Our starting design is a helical minibinder of 81 residues, modelled against a transcriptional regulator.

Here is the target: MSNTAKLQLGFSPLTKTIMLAKMRDLEGGGRLRVGSDRGRDVTNEAAQLVWQLVMAEGGEITWELDDGSRMVLKAEKQERTA

And here is the starting binder: NNSSYEEIIRMLEYAARILRRLLRRARRRGDREKAGMIEVALAFTDMLARAARTRDPRFPRGMLALAAQAIVRIVLPEFAQ

Structure prediction before any mutation:
């Protein structure tokens, strides 16, 4: 009753897109879309924000996971060369 | 980036409050492009805050700390212009 829907990001694995849609948090940790199946594909906008964050950190961000493996995100702007 | 989860959550909640004010301002000005980008940034911020509160293993703490700092230092000032 007091849990209101708000715009949230979700990944659609079938289309491989990042969607922005109104969702309500469920007690068990899931989320439920509200009303119609309308959403906005914001994949390009989200990718641009992530690219800017990675570039602000020098073009590479690395994290160590609990199992000892590493996650790496890299971004670069490649200039055209002669 | 040794920020605790509690510090990360505080930064993201602060950023979300500012982004909501900036979103209202962009909507009042009729700036639809800026409002759309702020909506994405706010949703990103809320997703990260939820991940931090739940210790979501898909979001390593170091990644959350860097994202929170960048949102506060880069994203908020850019939209405040």
């Amino acid at each position: 009753m007091s849990n209101t829907a708000k715009l949230q990001l979700g990944f659609s694995p079938l289309t491989k897109t990042i969607m922005l849609a109104k969702m309500r948090d469920l007690e068990g940790g899931g989320r439920l879309r509200v009303g119609s199946d309308r959403g906005r594909d914001v994949t390009n906008e989200a990718a641009q924000l992530v690219w800017q964050l990675v570039m602000a950190e020098g073009g590479e961000i690395t994290w160590e996971l609990d199992d000892g493996s590493r996650m790496v995100l890299k971004a670069e702007k490649q200039e055209r060369t002669a | 980036n040794n920020s605790s989860y509690e510090e990360i959550i505080r930064m993201l909640e602060y950023a979300a409050r500012i982004l909501r004010r900036l979103l209202r301002r962009a909507r009042r000005r009729g700036d639809r492009e800026k409002a759309g980008m702020i909506e994405v940034a706010l949703a990103f911020t809320d997703m990260l805050a939820r991940a931090a509160r739940t210790r979501d293993p898909r979001f390593p703490r170091g990644m959350l700390a860097l994202a929170a700092q960048a949102i506060v230092r880069i994203v908020l000032p850019e939209f405040a212009q």

Every structure and effect we discuss comes from computation, with nothing measured at the bench.

The binder sits with its second and third helices against the target. On helix 2, M37, V40 and F44 gather around target L49, while E39 and R50 form salt bridges with target R40 and D25, respectively. Helix 3 lies across target W63, L53 and A56. Each round edits the best binder so far, which we call the parent sequence.

## Round 1: L66P

We begin on helix 3 with L66P, replacing a leucine that only grazes target E57, I61 and W63. The modelled interface improves, and we keep the edit. Proline rests against target I61, and binder F44 and I71 now reach target L53. Proline often disturbs helices, but here it may help this one settle closer.

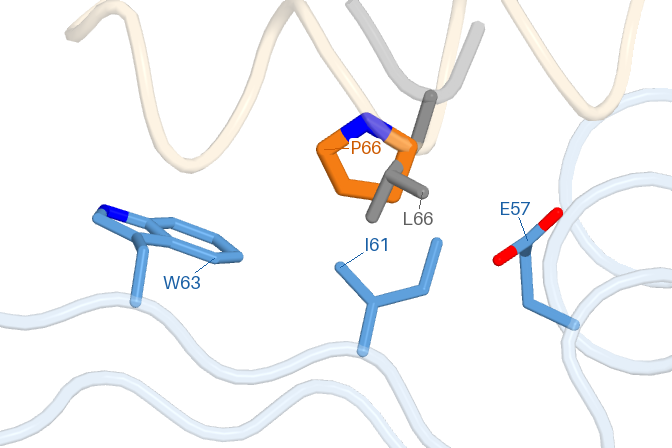
L66P is shown with the old side chain in gray, the new one in orange, and target E57, I61 and W63 in blue. Only one of the repeated predictions is pictured each time, with dashes for its possible hydrogen bonds; the discussion ignores those that don't recur across predictions.

## Round 2: M37H

M37H changes a helix 2 methionine that lies against target E45, Q48 and L49. This is expected to reduce affinity, so methionine stays. Histidine merely brushes target E45, probably because its rigid, polar ring cannot follow the surface as a flexible chain does.

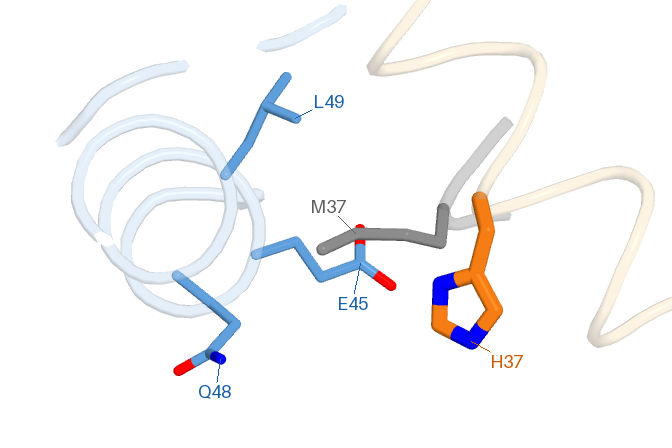
M37H appears beside target E45, Q48 and L49.

## Round 3: A43F

Further along helix 2, A43F puts a ring in place of the methyl group that meets target Q8 and L9. The predicted effect is strongly negative, and we drop the edit. No reliable bound arrangement emerges, so we can only suspect that the ring lacks room.

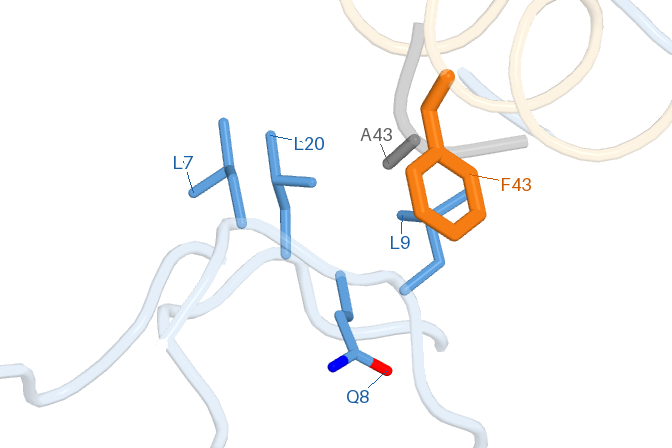
A43F is drawn with target L7, Q8, L9 and L20.

## Round 4: E39R/I71L

Now take a pair, E39R/I71L. Binder E39 touches target L7 and pairs with R40, while binder I71 contacts target L53. The modelled interface deteriorates, and neither edit is kept. Leucine preserves its contact, but arginine loses the salt bridge. Placing a positive charge near target R40 is the likelier cause, though the edits are not tested separately.

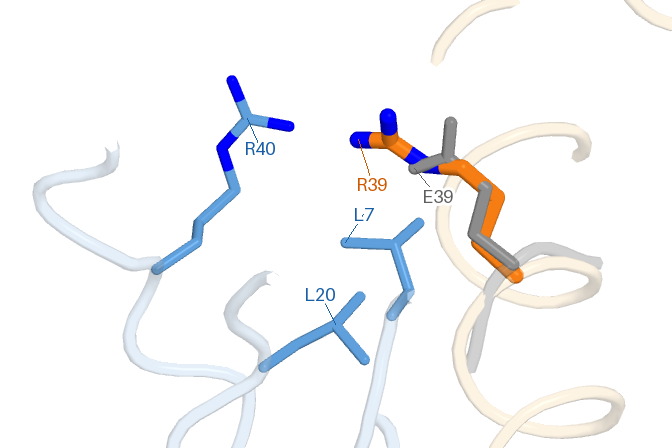
E39R is shown near target L7, L20 and R40.

## Round 5: R73Y

R73Y replaces a helix 3 arginine that forms a salt bridge with target E57 and a hydrogen bond to the backbone of target A56. The edit is predicted to impair binding, so we retain arginine. Tyrosine finds no stable partner, suggesting that charge and reach matter here.

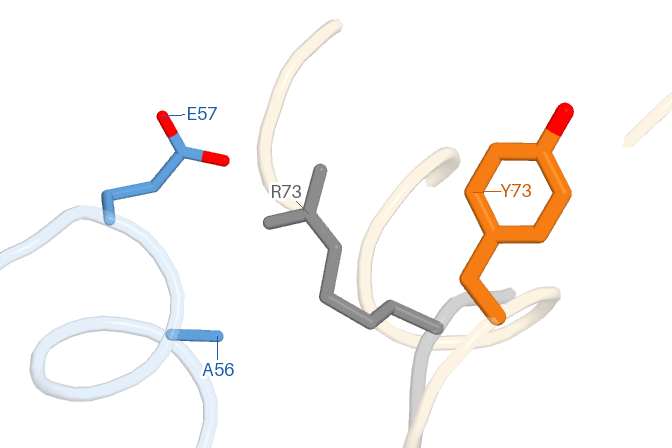
R73Y appears with target A56 and E57.

## Round 6: V40I

V40I adds one carbon to a helix 2 valine nestled against target V42, E45 and A46. The modelled interface deteriorates sharply, and the parent sequence stands. Isoleucine trades target A46 for L49, while binder F44 loses that leucine and binder R50 loses its salt bridge. The extra bulk may push the helix out of position.

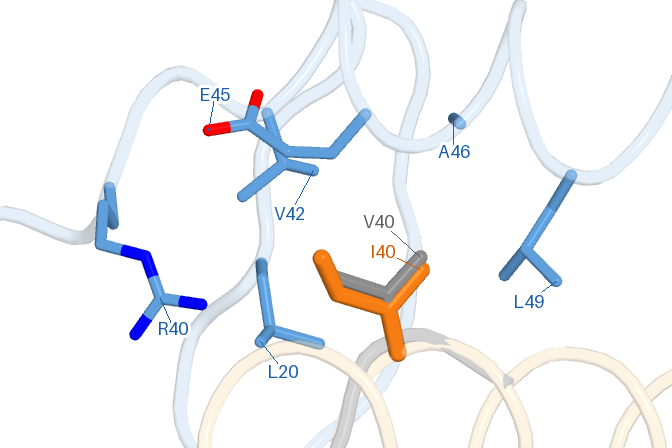
V40I is drawn among target L20, R40, V42, E45, A46 and L49.

## Round 7: F44I

One turn along, F44I removes a ring that contacts target L9, L49 and L53. This is expected to reduce affinity greatly, and we discard it. Isoleucine keeps target L9 and L49 but misses L53. Being hydrophobic is apparently not enough without the ring's size and shape.

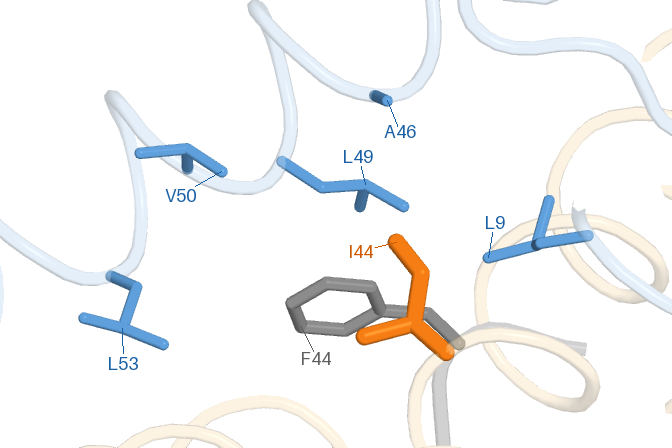
F44I is shown with target L9, A46, L49, V50 and L53.

## Round 8: V40A

With V40A, we shorten the valine that faces target V42, E45 and A46. The predicted effect is severely negative, so valine remains. The binder can no longer be placed with confidence. Together with the isoleucine result, this suggests a snug site that must be filled without crowding.

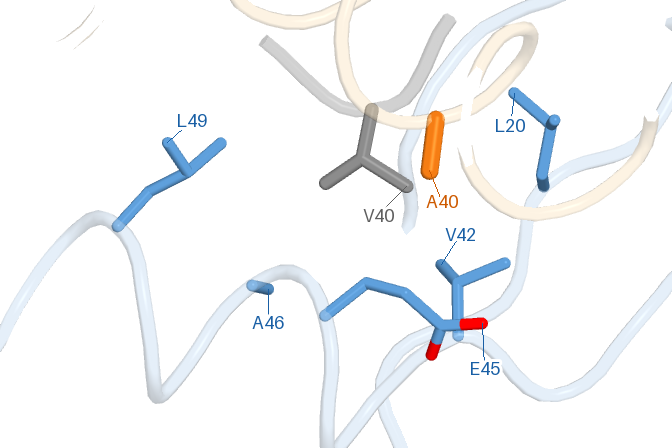
V40A appears among target L20, V42, E45, A46 and L49.

## Round 9: A67F/I74H

On helix 3 we try A67F/I74H. The alanine has no consistent target contact, and the isoleucine touches target Q52, L53 and A56. The pair is predicted to improve binding, and both edits join the parent sequence. Phenylalanine reaches target V50, L53 and I61, while histidine keeps only A56. Covering that hydrophobic patch plausibly helps, although this round cannot divide the credit.

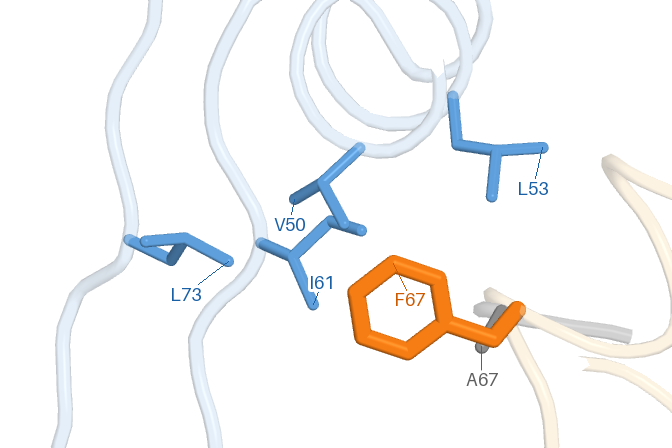
A67F is drawn with target V50, L53, I61 and L73.

## Round 10: I18E

I18E takes us to helix 1, where the isoleucine makes no lasting contact with the target. Predicted binding is essentially unchanged, and we leave the parent sequence alone. Glutamate makes no such contact either, as we might expect away from the interface.

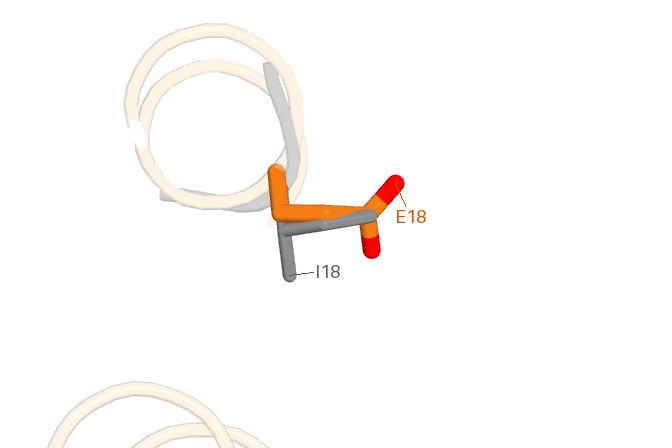
I18E is shown with no target residue near enough to draw.

## Round 11: F67H

F67H swaps the ring lying on target V50, L53 and I61 for another aromatic. The predicted effect is negative, so phenylalanine stays. Histidine holds only target I61. A smaller, more polar ring seems a poorer match for this greasy patch.

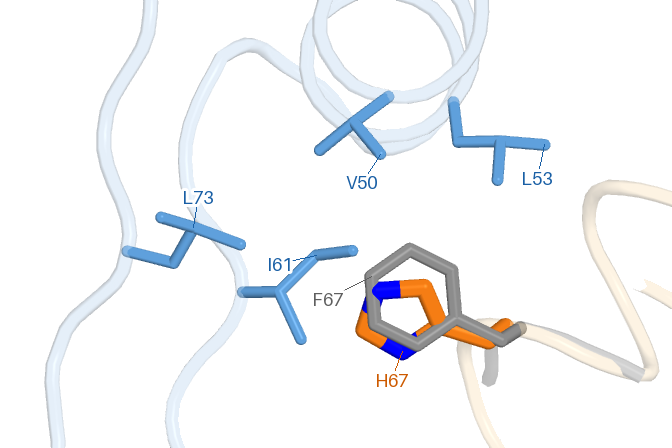
F67H appears beside target V50, L53, I61 and L73.

## Round 12: A43N

A43N introduces an amide where alanine meets target Q8 and L9. This is expected to reduce affinity, and we pass over it. Asparagine touches target L9 and L20, while binder R50 loses a hydrogen bond to target Q8. The larger polar group may shift how the helix sits.

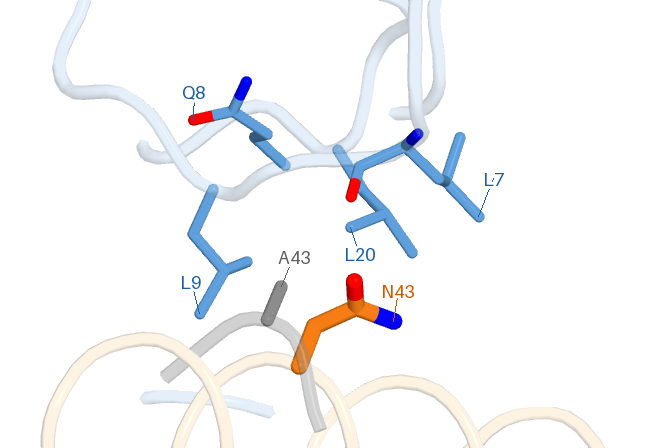
A43N is drawn beside target L7, Q8, L9 and L20.

## Round 13: D46R/P66Y

Next comes D46R/P66Y. The helix 2 aspartate skims target K6, and the proline rests on target E57 and I61. Together they are predicted to impair binding, so neither edit is adopted. Arginine contacts target K6, and tyrosine retains only target I61. Neighboring positive charges, the loss of proline's shape, or both could be responsible.

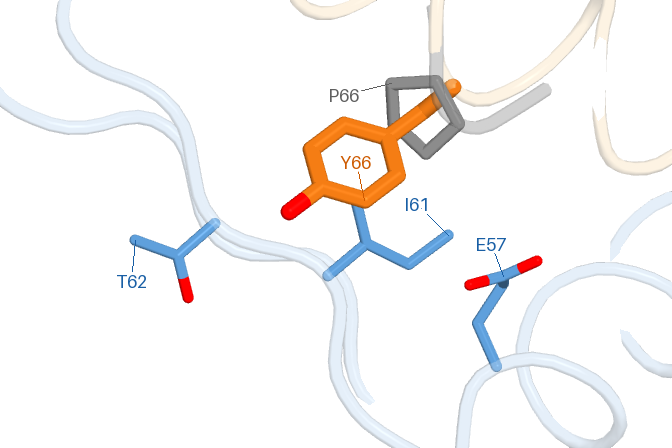
P66Y is shown with target E57, I61 and T62.

## Round 14: D46E/F67A

D46E/F67A lengthens that same aspartate near target K6 and removes the ring on target V50, L53 and I61. The modelled interface deteriorates markedly, and we keep the parent sequence. Glutamate remains peripheral, alanine scarcely reaches target L53, and binder P66 and A70 lose contacts too. Given F67H, the missing ring is the likelier cause, but glutamate may contribute.

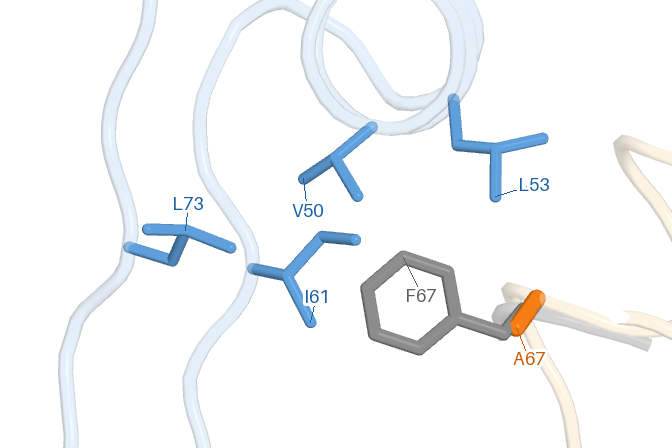
F67A appears with target V50, L53, I61 and L73.

## Round 15: V75A

V75A trims a helix 3 valine that leans on target L53. The edit is expected to enhance affinity, and we carry it forward. Alanine hardly touches that leucine, but binder A41 now meets target L49. Less bulk may let the neighboring helix settle, though the contacts alone do not establish why.

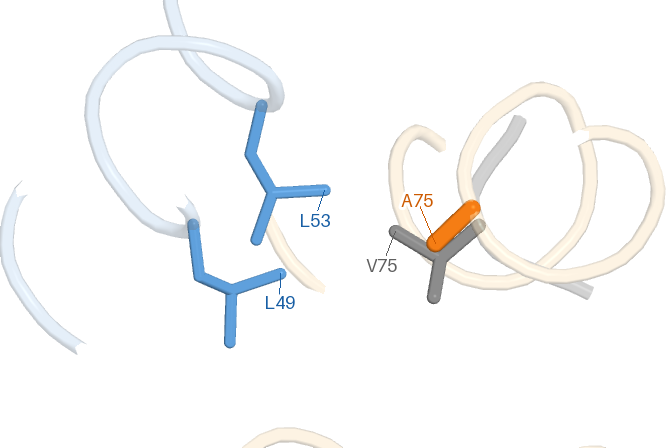
V75A is drawn near target L49 and L53.

## Round 16: A43G

A43G removes the methyl group facing target Q8 and L9. The predicted effect is negative, so we hold on to alanine. Glycine makes only glancing contacts, and its flexibility may also weaken the helix.

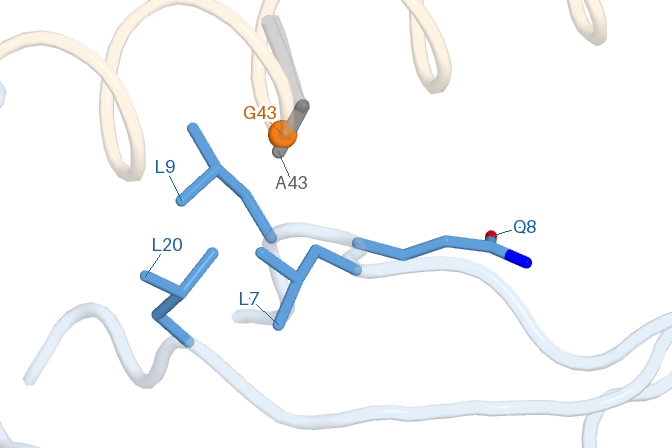
A43G is shown beside target L7, Q8, L9 and L20.

## Round 17: A43Q

A43Q puts a long polar chain in place of the same alanine on target Q8 and L9. It is predicted to impair binding and is set aside. Glutamine reaches target L7, L9 and L20, but binder R50 loses its salt bridge to target D25. As with asparagine, accommodating extra bulk here seems to cost an interaction further along.

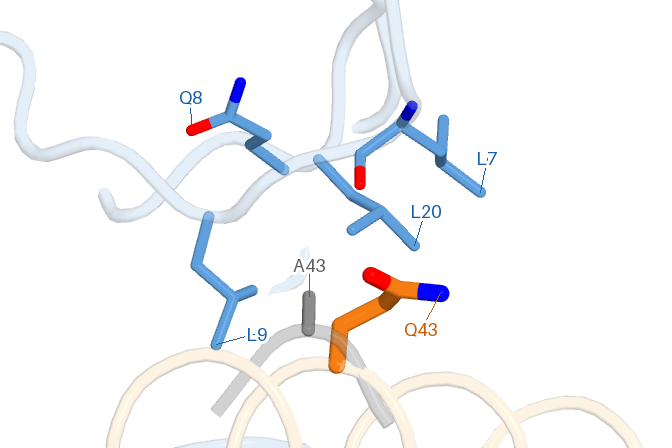
A43Q appears among target L7, Q8, L9 and L20.

## What the target wants

The best design carries L66P/A67F/I74H/V75A. Its interface is modelled with confidence, and its predicted binding is far better than that of the start.

Its sequence is: NNSSYEEIIRMLEYAARILRRLLRRARRRGDREKAGMIEVALAFTDMLARAARTRDPRFPRGMLAPFAQAIVRHALPEFAQ

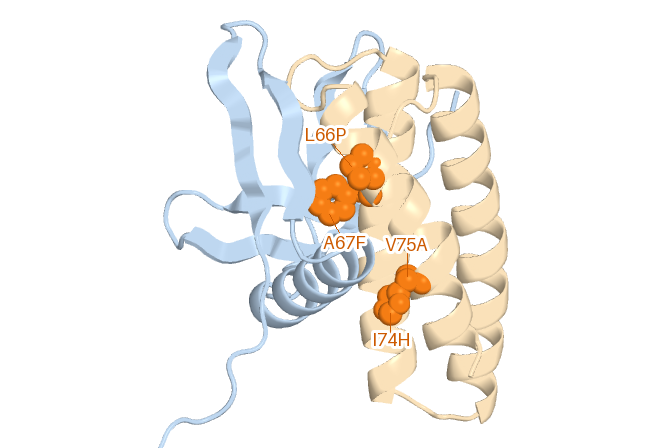
The whole complex shows the target in pale blue and the binder in pale orange, with side chains that differ from the start as orange spheres.

So what do the predictions favor? At the center, they favor phenylalanines at binder positions 44 and 67, covering the hydrophobic surface around target V50 and L53. Beside them, size needs to be precise, with valine at binder position 40 and alanine at 43. Larger and smaller replacements fare worse at both.

Around this core, the models prefer flexible methionine to histidine at binder position 37, and compact proline and alanine at 66 and 75. They also favor complementary charges, with binder E39, R50 and R73 available to target R40, D25 and E57, although that last pairing is not evident in the final model. Binder H74 is never tested alone, so its value remains open.

The predictions argue against shrinking either central ring, crowding or hollowing out the close fit along helix 2, and giving up the charged partners at the rim.